The starting design is a 119-residue nanobody modelled against a polyketide cyclase/dehydrase from the Terrabacteria group, and it sits on this target mainly through its CDR3 loop.

The target sequence is: MEAIAFESRHISTRIARPAADVYAYASNPANLPEWAEGLGDTIEEIDGQWVAESSPMGRVVVVFAPRNEFGVLDHDVTLPSGEVVHNPMRVIADDTGGCEVLFTLRRQPDMSDERFQRDADMVAGDLAALKRVMERA

The starting nanobody is: QLQLVESGGGLVQPGGSLRLSCEASGFTVSAYYMYWYRQAPGKQRELVAFIMPSGSISYADSVKGRFTISRDNAKNTVYLQMNSLRPEDTAIYYCAKVDNVLGVTSQYWGKGTPVTVSS

Backbone model:
């Protein structure tokens, strides 16, 4: 049985705000509607879980890593099928008092080039929106 | 229930123009990425244009300068204005809604509207 090679794509943006500020904002799922483009208007906390209702995707659960001091914003997106997509995400302080936000997008088996690029574009859009929100005076 | 209805396709001469419409129900078009794709016989579906919730727009290189995507939020409708049409633009044109939850995406497609550019 031959191992399947998976491609990863690292998508990033620089934000002219302290890493701690960006982490505090982005780690709060209540803020997702402000920067997660294409989420629609529906995310709410239900029984301790953050749930988005999206059609045709359906009921989707988002869980971030526990609060931490290392800038870890890793999260799981759970689909109605029970499939879990894990997204590594980091806030990394830079030498200038700002930070870099890094999102690792992983190509799933059988994912087309077009779909992978579409997913990457949407992640880039989300990070750009986070930058806009954080850099607003 | 979610529905996308494309219209405005037809037969047109090279150099002509058509305006395609995609009327949505069951969701608000401004909250999602909205795409136009096309598929010629025997070919894979290809991207034509999309509009983001923010209003930002992108076009395939093959249609830049000739096609314009827009939306009317009051009518919950997305448009594709197609000018300077060429025979290679002949295809079925599809509207699609694309969900995005932190890079996890899925698509819902309309039935399509055929466009024929006669040589």
């Amino acid at each position: 049985m031959e191992a399947i090679a998976f491609e990863s794509r690292h998508i990033s943006t620089r934000i002219a705000r302290p890493a701690a500020d960006v982490y505090a904002y982005a780690s709060n799922p209540a803020n997702l509607p402000e920067w997660a483009e294409g989420l629609g208007d529906t995310i709410e906390e239900i029984d301790g879980q953050w749930v988005a209702e999206s059609s045709p995707m359906g009921r989707v659960v988002v869980v971030f890593a526990p609060r931490n001091e290392f800038g870890v914003l890793d999260h799981d997106v759970t689909l109605p099928s029970g499939e879990v997509v894990h997204n590594p995400m980091r806030v990394i302080a830079d030498d200038t008092g700002g930070c870099e936000v890094l999102f690792t997008l992983r190509r799933q088996p059988d994912m087309s080039d077009e779909r992978f690029q579409r997913d990457a574009d949407m992640v880039a859009g989300d990070l750009a929106a986070l930058k806009r929100v954080m850099e607003r005076a | 229930q979610l529905q996308l209805v494309e219209s405005g396709g037809g037969l047109v001469q090279p150099g002509g123009s058509l305006r395609l419409s995609c009327e949505a129900s069951g969701f608000t078009v401004s909250a999602y990425y909205m795409y136009w794709y096309r598929q010629a016989p025997g070919k894979q579906r290809e991207l034509v244009a999309f509009i983001m919730p923010s209003g930002s727009i992108s076009y395939a290189d093959s249609v830049k300068g000739r096609f314009t995507i827009s939306r009317d939020n009051a009518k919950n409708t997305v448009y594709l204005q197609m000018n300077s049409l060429r025979p290679e633009d002949t295809a079925i044109y599809y509207c699609a809604k694309v969900d995005n939850v932190l890079g996890v995406t899925s698509q819902y497609w309309g039935k399509g509207t055929p466009v024929t550019v006669s040589s």

Residues are numbered sequentially along each chain, without an antibody scheme. In CDR3, binder V101, L102 and V104 lie against a largely hydrophobic patch that includes target W35, L39, V60 and V77, while neighbouring polar residues make hydrogen bonds. From CDR1, binder Y33 and Y35 rest on a helical stretch of the target around M122. All structures and outcomes described here are computed predictions, and none has been confirmed by experiment. Each mutant is built on the working design, the best variant up to that point, and compared with it.

The first mutant, Q107D, replaces a CDR3 glutamine that lies against target R118 and hydrogen bonds to it. It comes out far ahead in the prediction and becomes the working design. The aspartate forms a salt bridge with R118, which suggests that a full negative charge suits this arginine much better than a neutral amide does.

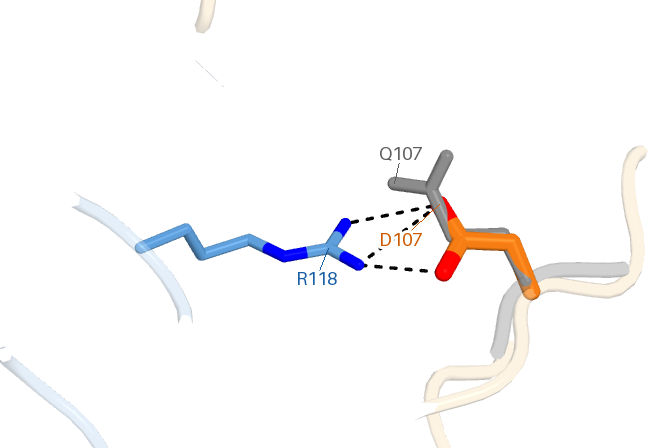
Q107D beside target R118, with the old side chain in gray, the new one in orange and the target in blue. Throughout, dashed lines are the polar contacts of just the one model drawn; only those that persist from model to model count as bonds in the text.

Binder L102 nestles against target L32, W35 and H75, and its backbone hydrogen bonds to target N87. The swap L102Y is predicted to destabilize the complex severely and is set aside. The mutant cannot be placed reliably, so its contacts are unknown. A plausible reading is that a pocket fitting leucine cannot take a longer, rigid ring tipped with a hydroxyl.

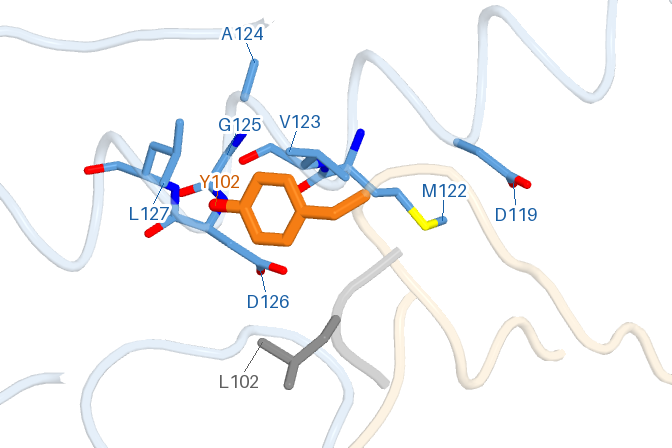
L102Y, with the mutant laid onto the working design's pose and target D119 and M122 through L127 drawn.

In CDR1, Y33L changes a tyrosine that covers target E37, G38 and M122. A large reduction in affinity is expected, and the tyrosine stays. Leucine reaches only M122, and binder Y35 loses its own contact with that methionine, although binder D99 gains a hydrogen bond to the backbone of target M57. The broad ring probably spans the target's loop and helix in a way that leucine cannot.

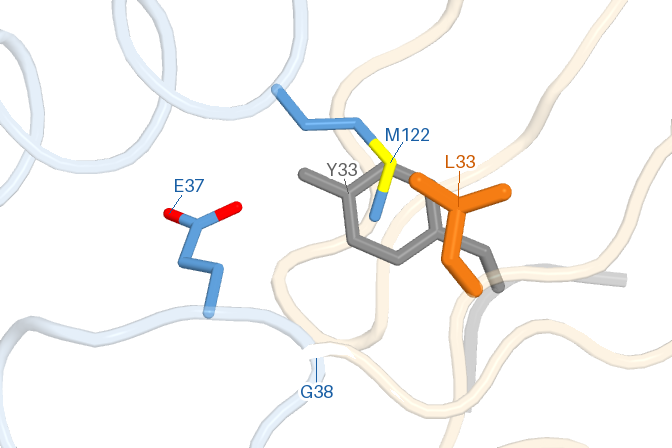
Y33L with target E37, G38 and M122.

N100L alters a CDR3 asparagine that hydrogen bonds to the target backbone at E37 and G38, bonds to target D126 and touches M122. This mutant falls far behind in the prediction and is dropped. No dependable pose emerges for it. Leucine is close to asparagine in size but has no side-chain donor or acceptor, so the loss of polar bonding is the likely cause.

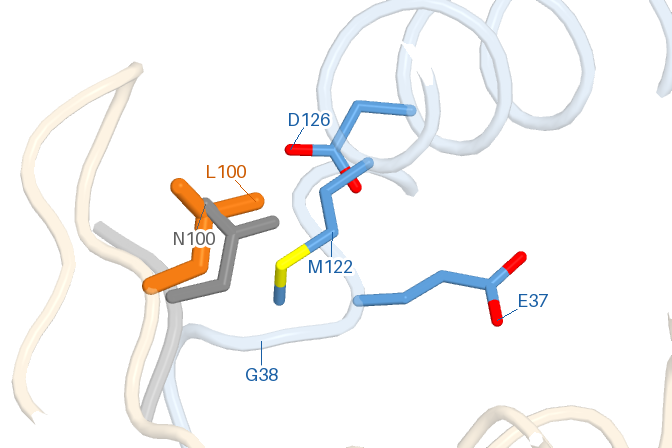
N100L among target E37, G38, M122 and D126.

D107F exchanges the aspartate paired with target R118 for an aromatic ring. The swap is expected to reduce affinity sharply, so D107 remains. Phenylalanine still lies against the arginine, but the salt bridge is gone, binder V98 loses touch with R118, and the contacts of binder D99 shift. Taken with the glutamine seen earlier, this suggests that charge matters more here than packing.

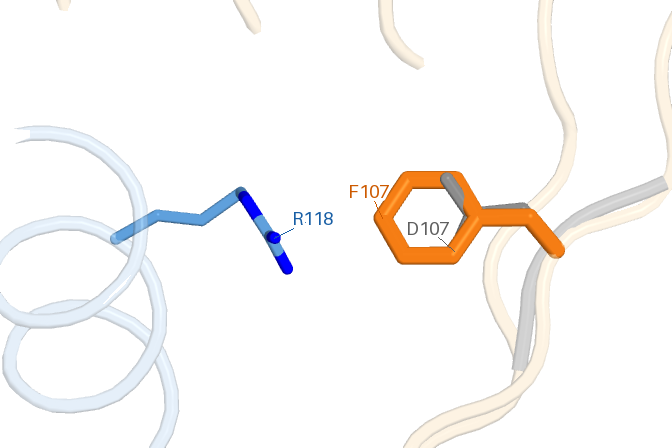
D107F next to target R118.

In CDR2, binder P53 only grazes target E37 and G38. The prediction puts P53I far behind the working design, which keeps its proline. The mutant's placement is too uncertain to interpret, and the proline's sparse contacts do not explain so large an effect. Its ring may help hold CDR2 in shape.

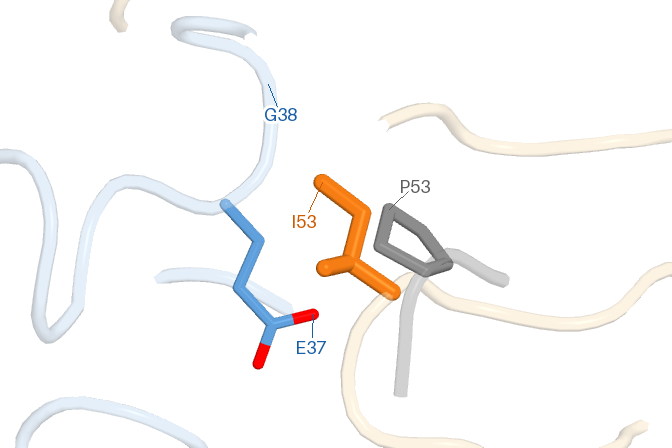
P53I near target E37 and G38.

N100E puts an acid in place of the asparagine that links the target's E37 and G38 backbone to D126. It is predicted to destabilize the complex and is not retained. Glutamate still bonds to the target backbone, now at G38 and L39, and still touches M122, but it brings a negative charge close to D126. Repulsion in place of a hydrogen bond probably accounts for the loss, which is milder than with leucine.

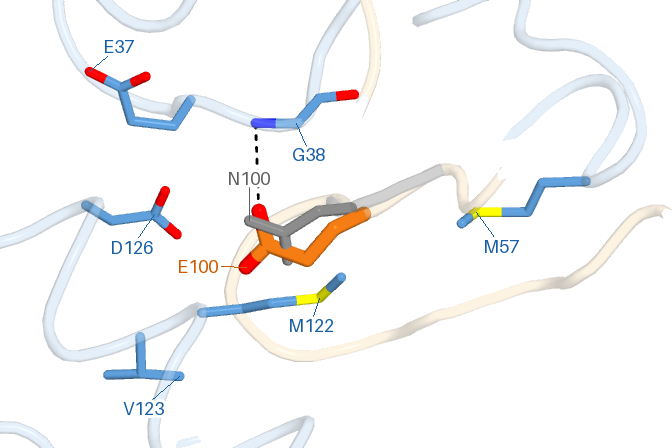
N100E with target E37, G38, M57, M122, V123 and D126.

The CDR2 swap M52R replaces a methionine resting on target E37. It is expected to enhance affinity and joins Q107D in the working design. The arginine makes only glancing contact with target E37, D121 and G125, while binder S54 gains a hydrogen bond to E37. No salt bridge appears, so the benefit may come from that neighbouring bond or from a general attraction to this acidic surface.

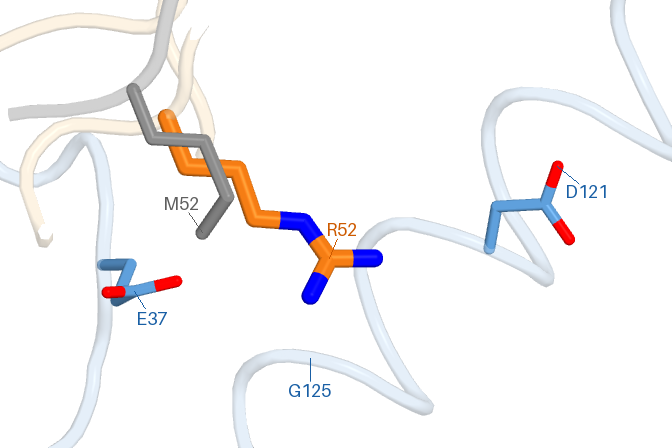
M52R with target E37, D121 and G125.

Binder V98, in CDR3, sits against target R118 and M122. With V98Y, the complex is predicted to be much less stable, and valine is kept. Tyrosine preserves those contacts and adds a hydrogen bond to R118, and binder V101 and V104 also gain packing, so the contacts do not account for the result. The larger ring may be hard to accommodate at the base of the loop.

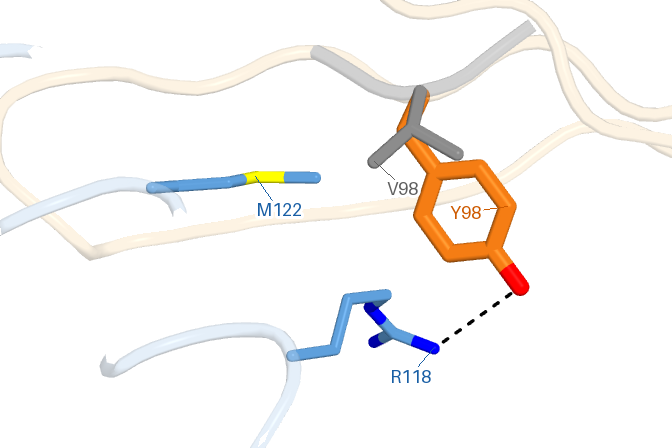
V98Y beside target R118 and M122.

V101F enlarges a CDR3 valine that touches target L39 and V60. It comes out behind by a wide margin in the prediction and is discarded. The ring additionally reaches target L32, A36, M57, V62 and V77, yet binder L2, Y32 and S54 lose contacts with target S55, G40 and E37, respectively. Filling the pocket this way may shift the nanobody at the expense of the surrounding interface.

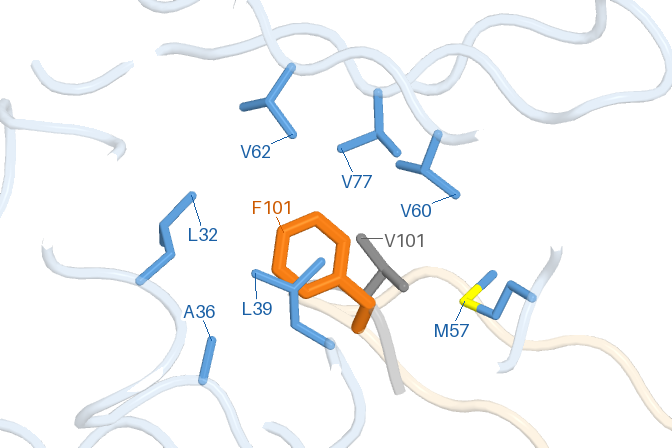
V101F among target L32, A36, L39, M57, V60, V62 and V77.

Further along CDR3, S106D changes a serine lying against target M57. Predicted affinity is essentially unchanged, and the working design keeps the serine. Aspartate touches the same methionine, and binder Y108 picks up a contact with target P56. The new charge forms no salt bridge, which may be why it makes so little difference.

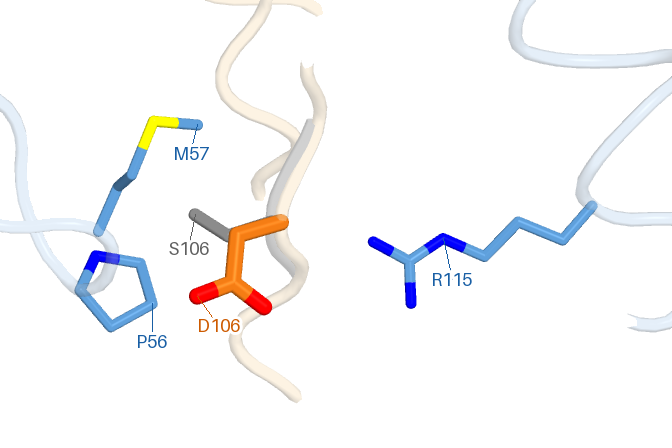
S106D with target P56, M57 and R115.

N100H introduces an imidazole where the asparagine now bonds to the target backbone from E37 to L39 and to D126. The swap is expected to reduce affinity and is left out. Histidine keeps the bonds to E37 and G38 and the packing against G38 and M122, but loses the bonds to L39 and D126. A polar ring seems able to do only part of the amide's job.

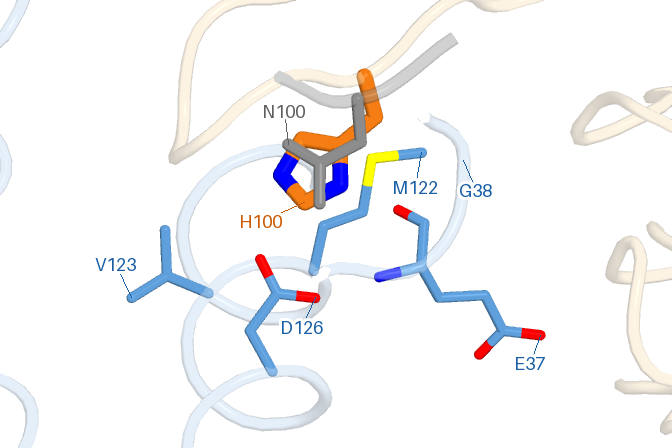
N100H with target E37, G38, M122, V123 and D126.

P53R replaces the CDR2 proline, which in the current working design rests against target E37. Strong destabilization is predicted, so the proline stays. Arginine contacts E37 and hydrogen bonds to its backbone, but CDR1 contacts rearrange, with binder Y32 leaving target G40 and binder Y33 leaving G38. Since isoleucine and arginine both fare badly despite their different chemistry, proline's restraint on the backbone is probably what matters.

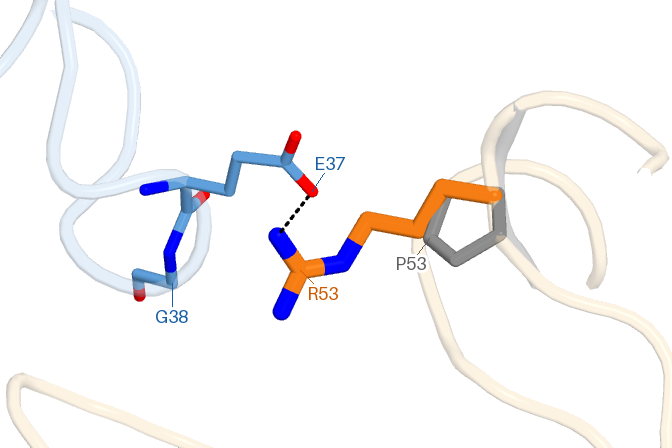
P53R near target E37 and G38, with the previous binder laid onto the mutant's pose.

Y32F removes the hydroxyl from a CDR1 tyrosine that leans on target G40. The mutant comes out about level in the prediction and is not carried forward. Phenylalanine keeps the G40 contact, while binder Y108 gains target P56 and binder V101 loses target V60. The ring, rather than its hydroxyl, appears to supply whatever this position contributes.

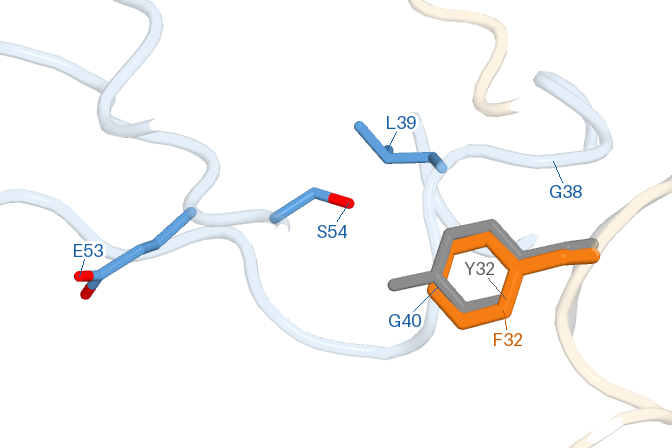
Y32F with target G38, L39, G40, E53 and S54.

Binder S54, in CDR2, hydrogen bonds to target E37 through both its backbone and its side chain. S54H is predicted to stabilize the complex, and it enters the working design alongside M52R and Q107D. Histidine gives up the backbone bond but still hydrogen bonds to E37 and now also lies against it. The gain plausibly comes from covering more of the glutamate while still offering it a polar partner.

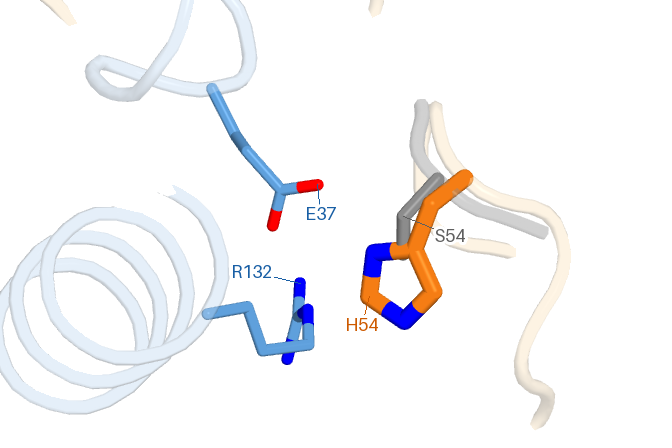
Binder S54H with target E37 and R132.

N100F substitutes a nonpolar ring for the asparagine that bridges target D126 and the backbone from E37 to L39. Affinity is expected to fall steeply, and the swap is rejected. Phenylalanine presses against target M122, V123 and D126, but of the hydrogen bonding only the main-chain link to G38 survives. Both hydrophobic replacements do worse than both polar ones, which suggests that this site needs its polar groups satisfied.

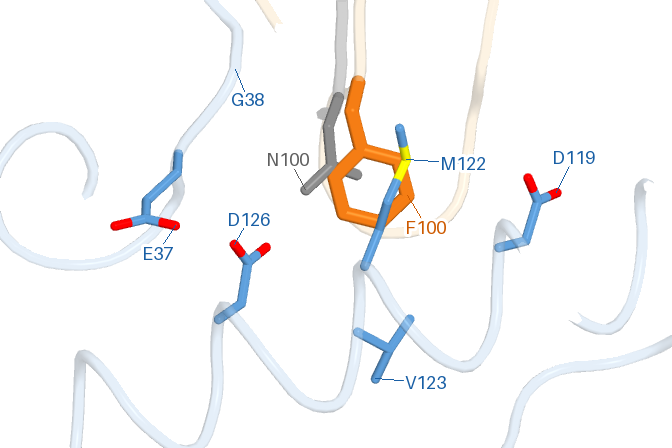
N100F among target E37, G38, D119, M122, V123 and D126.

T105K changes a CDR3 threonine that hydrogen bonds to target R115 and D119 and fits closely against the latter. The mutant trails far behind in the prediction, leaving the working design as it is. It has no trustworthy pose from which to read contacts. Although lysine could in principle pair with D119, it is probably too long for this spot and may be repelled by target R115 and R118.

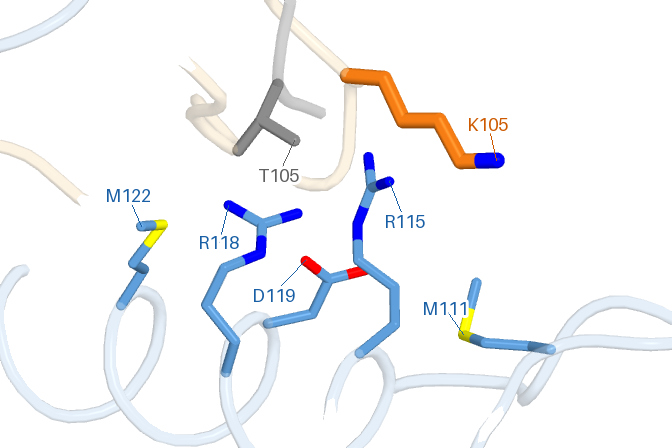
T105K with target M111, R115, R118, D119 and M122.

The best design of the series is M52R/S54H/Q107D, which comes out far ahead of the starting nanobody in the prediction and has a confidently modelled interface.

Its sequence is: QLQLVESGGGLVQPGGSLRLSCEASGFTVSAYYMYWYRQAPGKQRELVAFIRPHGSISYADSVKGRFTISRDNAKNTVYLQMNSLRPEDTAIYYCAKVDNVLGVTSDYWGKGTPVTVSS

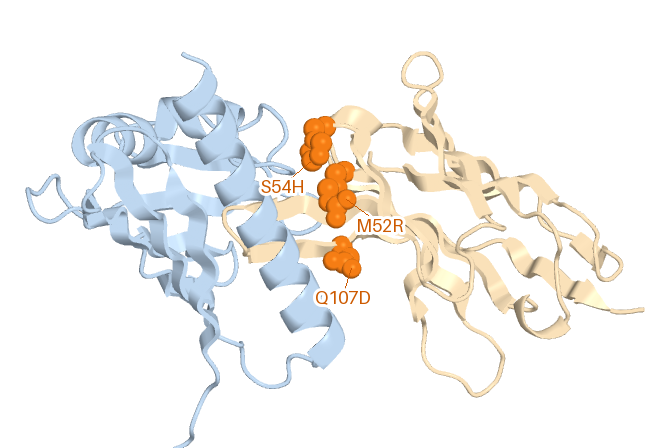
The whole final complex, with the target in pale blue, the binder in pale orange and the side chains of M52R/S54H/Q107D as orange spheres.

Against this target, the predictions favor an interface carried by CDR3, with modestly sized aliphatic residues set among well-matched polar ones. Binder V101 and L102 suit the hydrophobic patch, and V98 suits the helix at target R118 and M122. Position 100 does best with asparagine, which links the target's loop backbone to D126, position 105 with threonine beside target R115 and D119, and position 107 with aspartate facing R118. Outside CDR3, the predictions favor tyrosine at 33, proline at 53, and arginine at 52 and histidine at 54 near target E37. Binder positions 32 and 106 tolerate the swaps tried without benefiting from them.

The predictions disfavor aromatic rings at binder positions 98, 101 and 102, any tested replacement of N100 (especially a hydrophobic one), lysine at 105, and the loss of the ring at 33, the proline at 53 or the negative charge at 107. Added contacts alone are a poor guide, since bulkier side chains can touch more of the target and still lower the predicted affinity.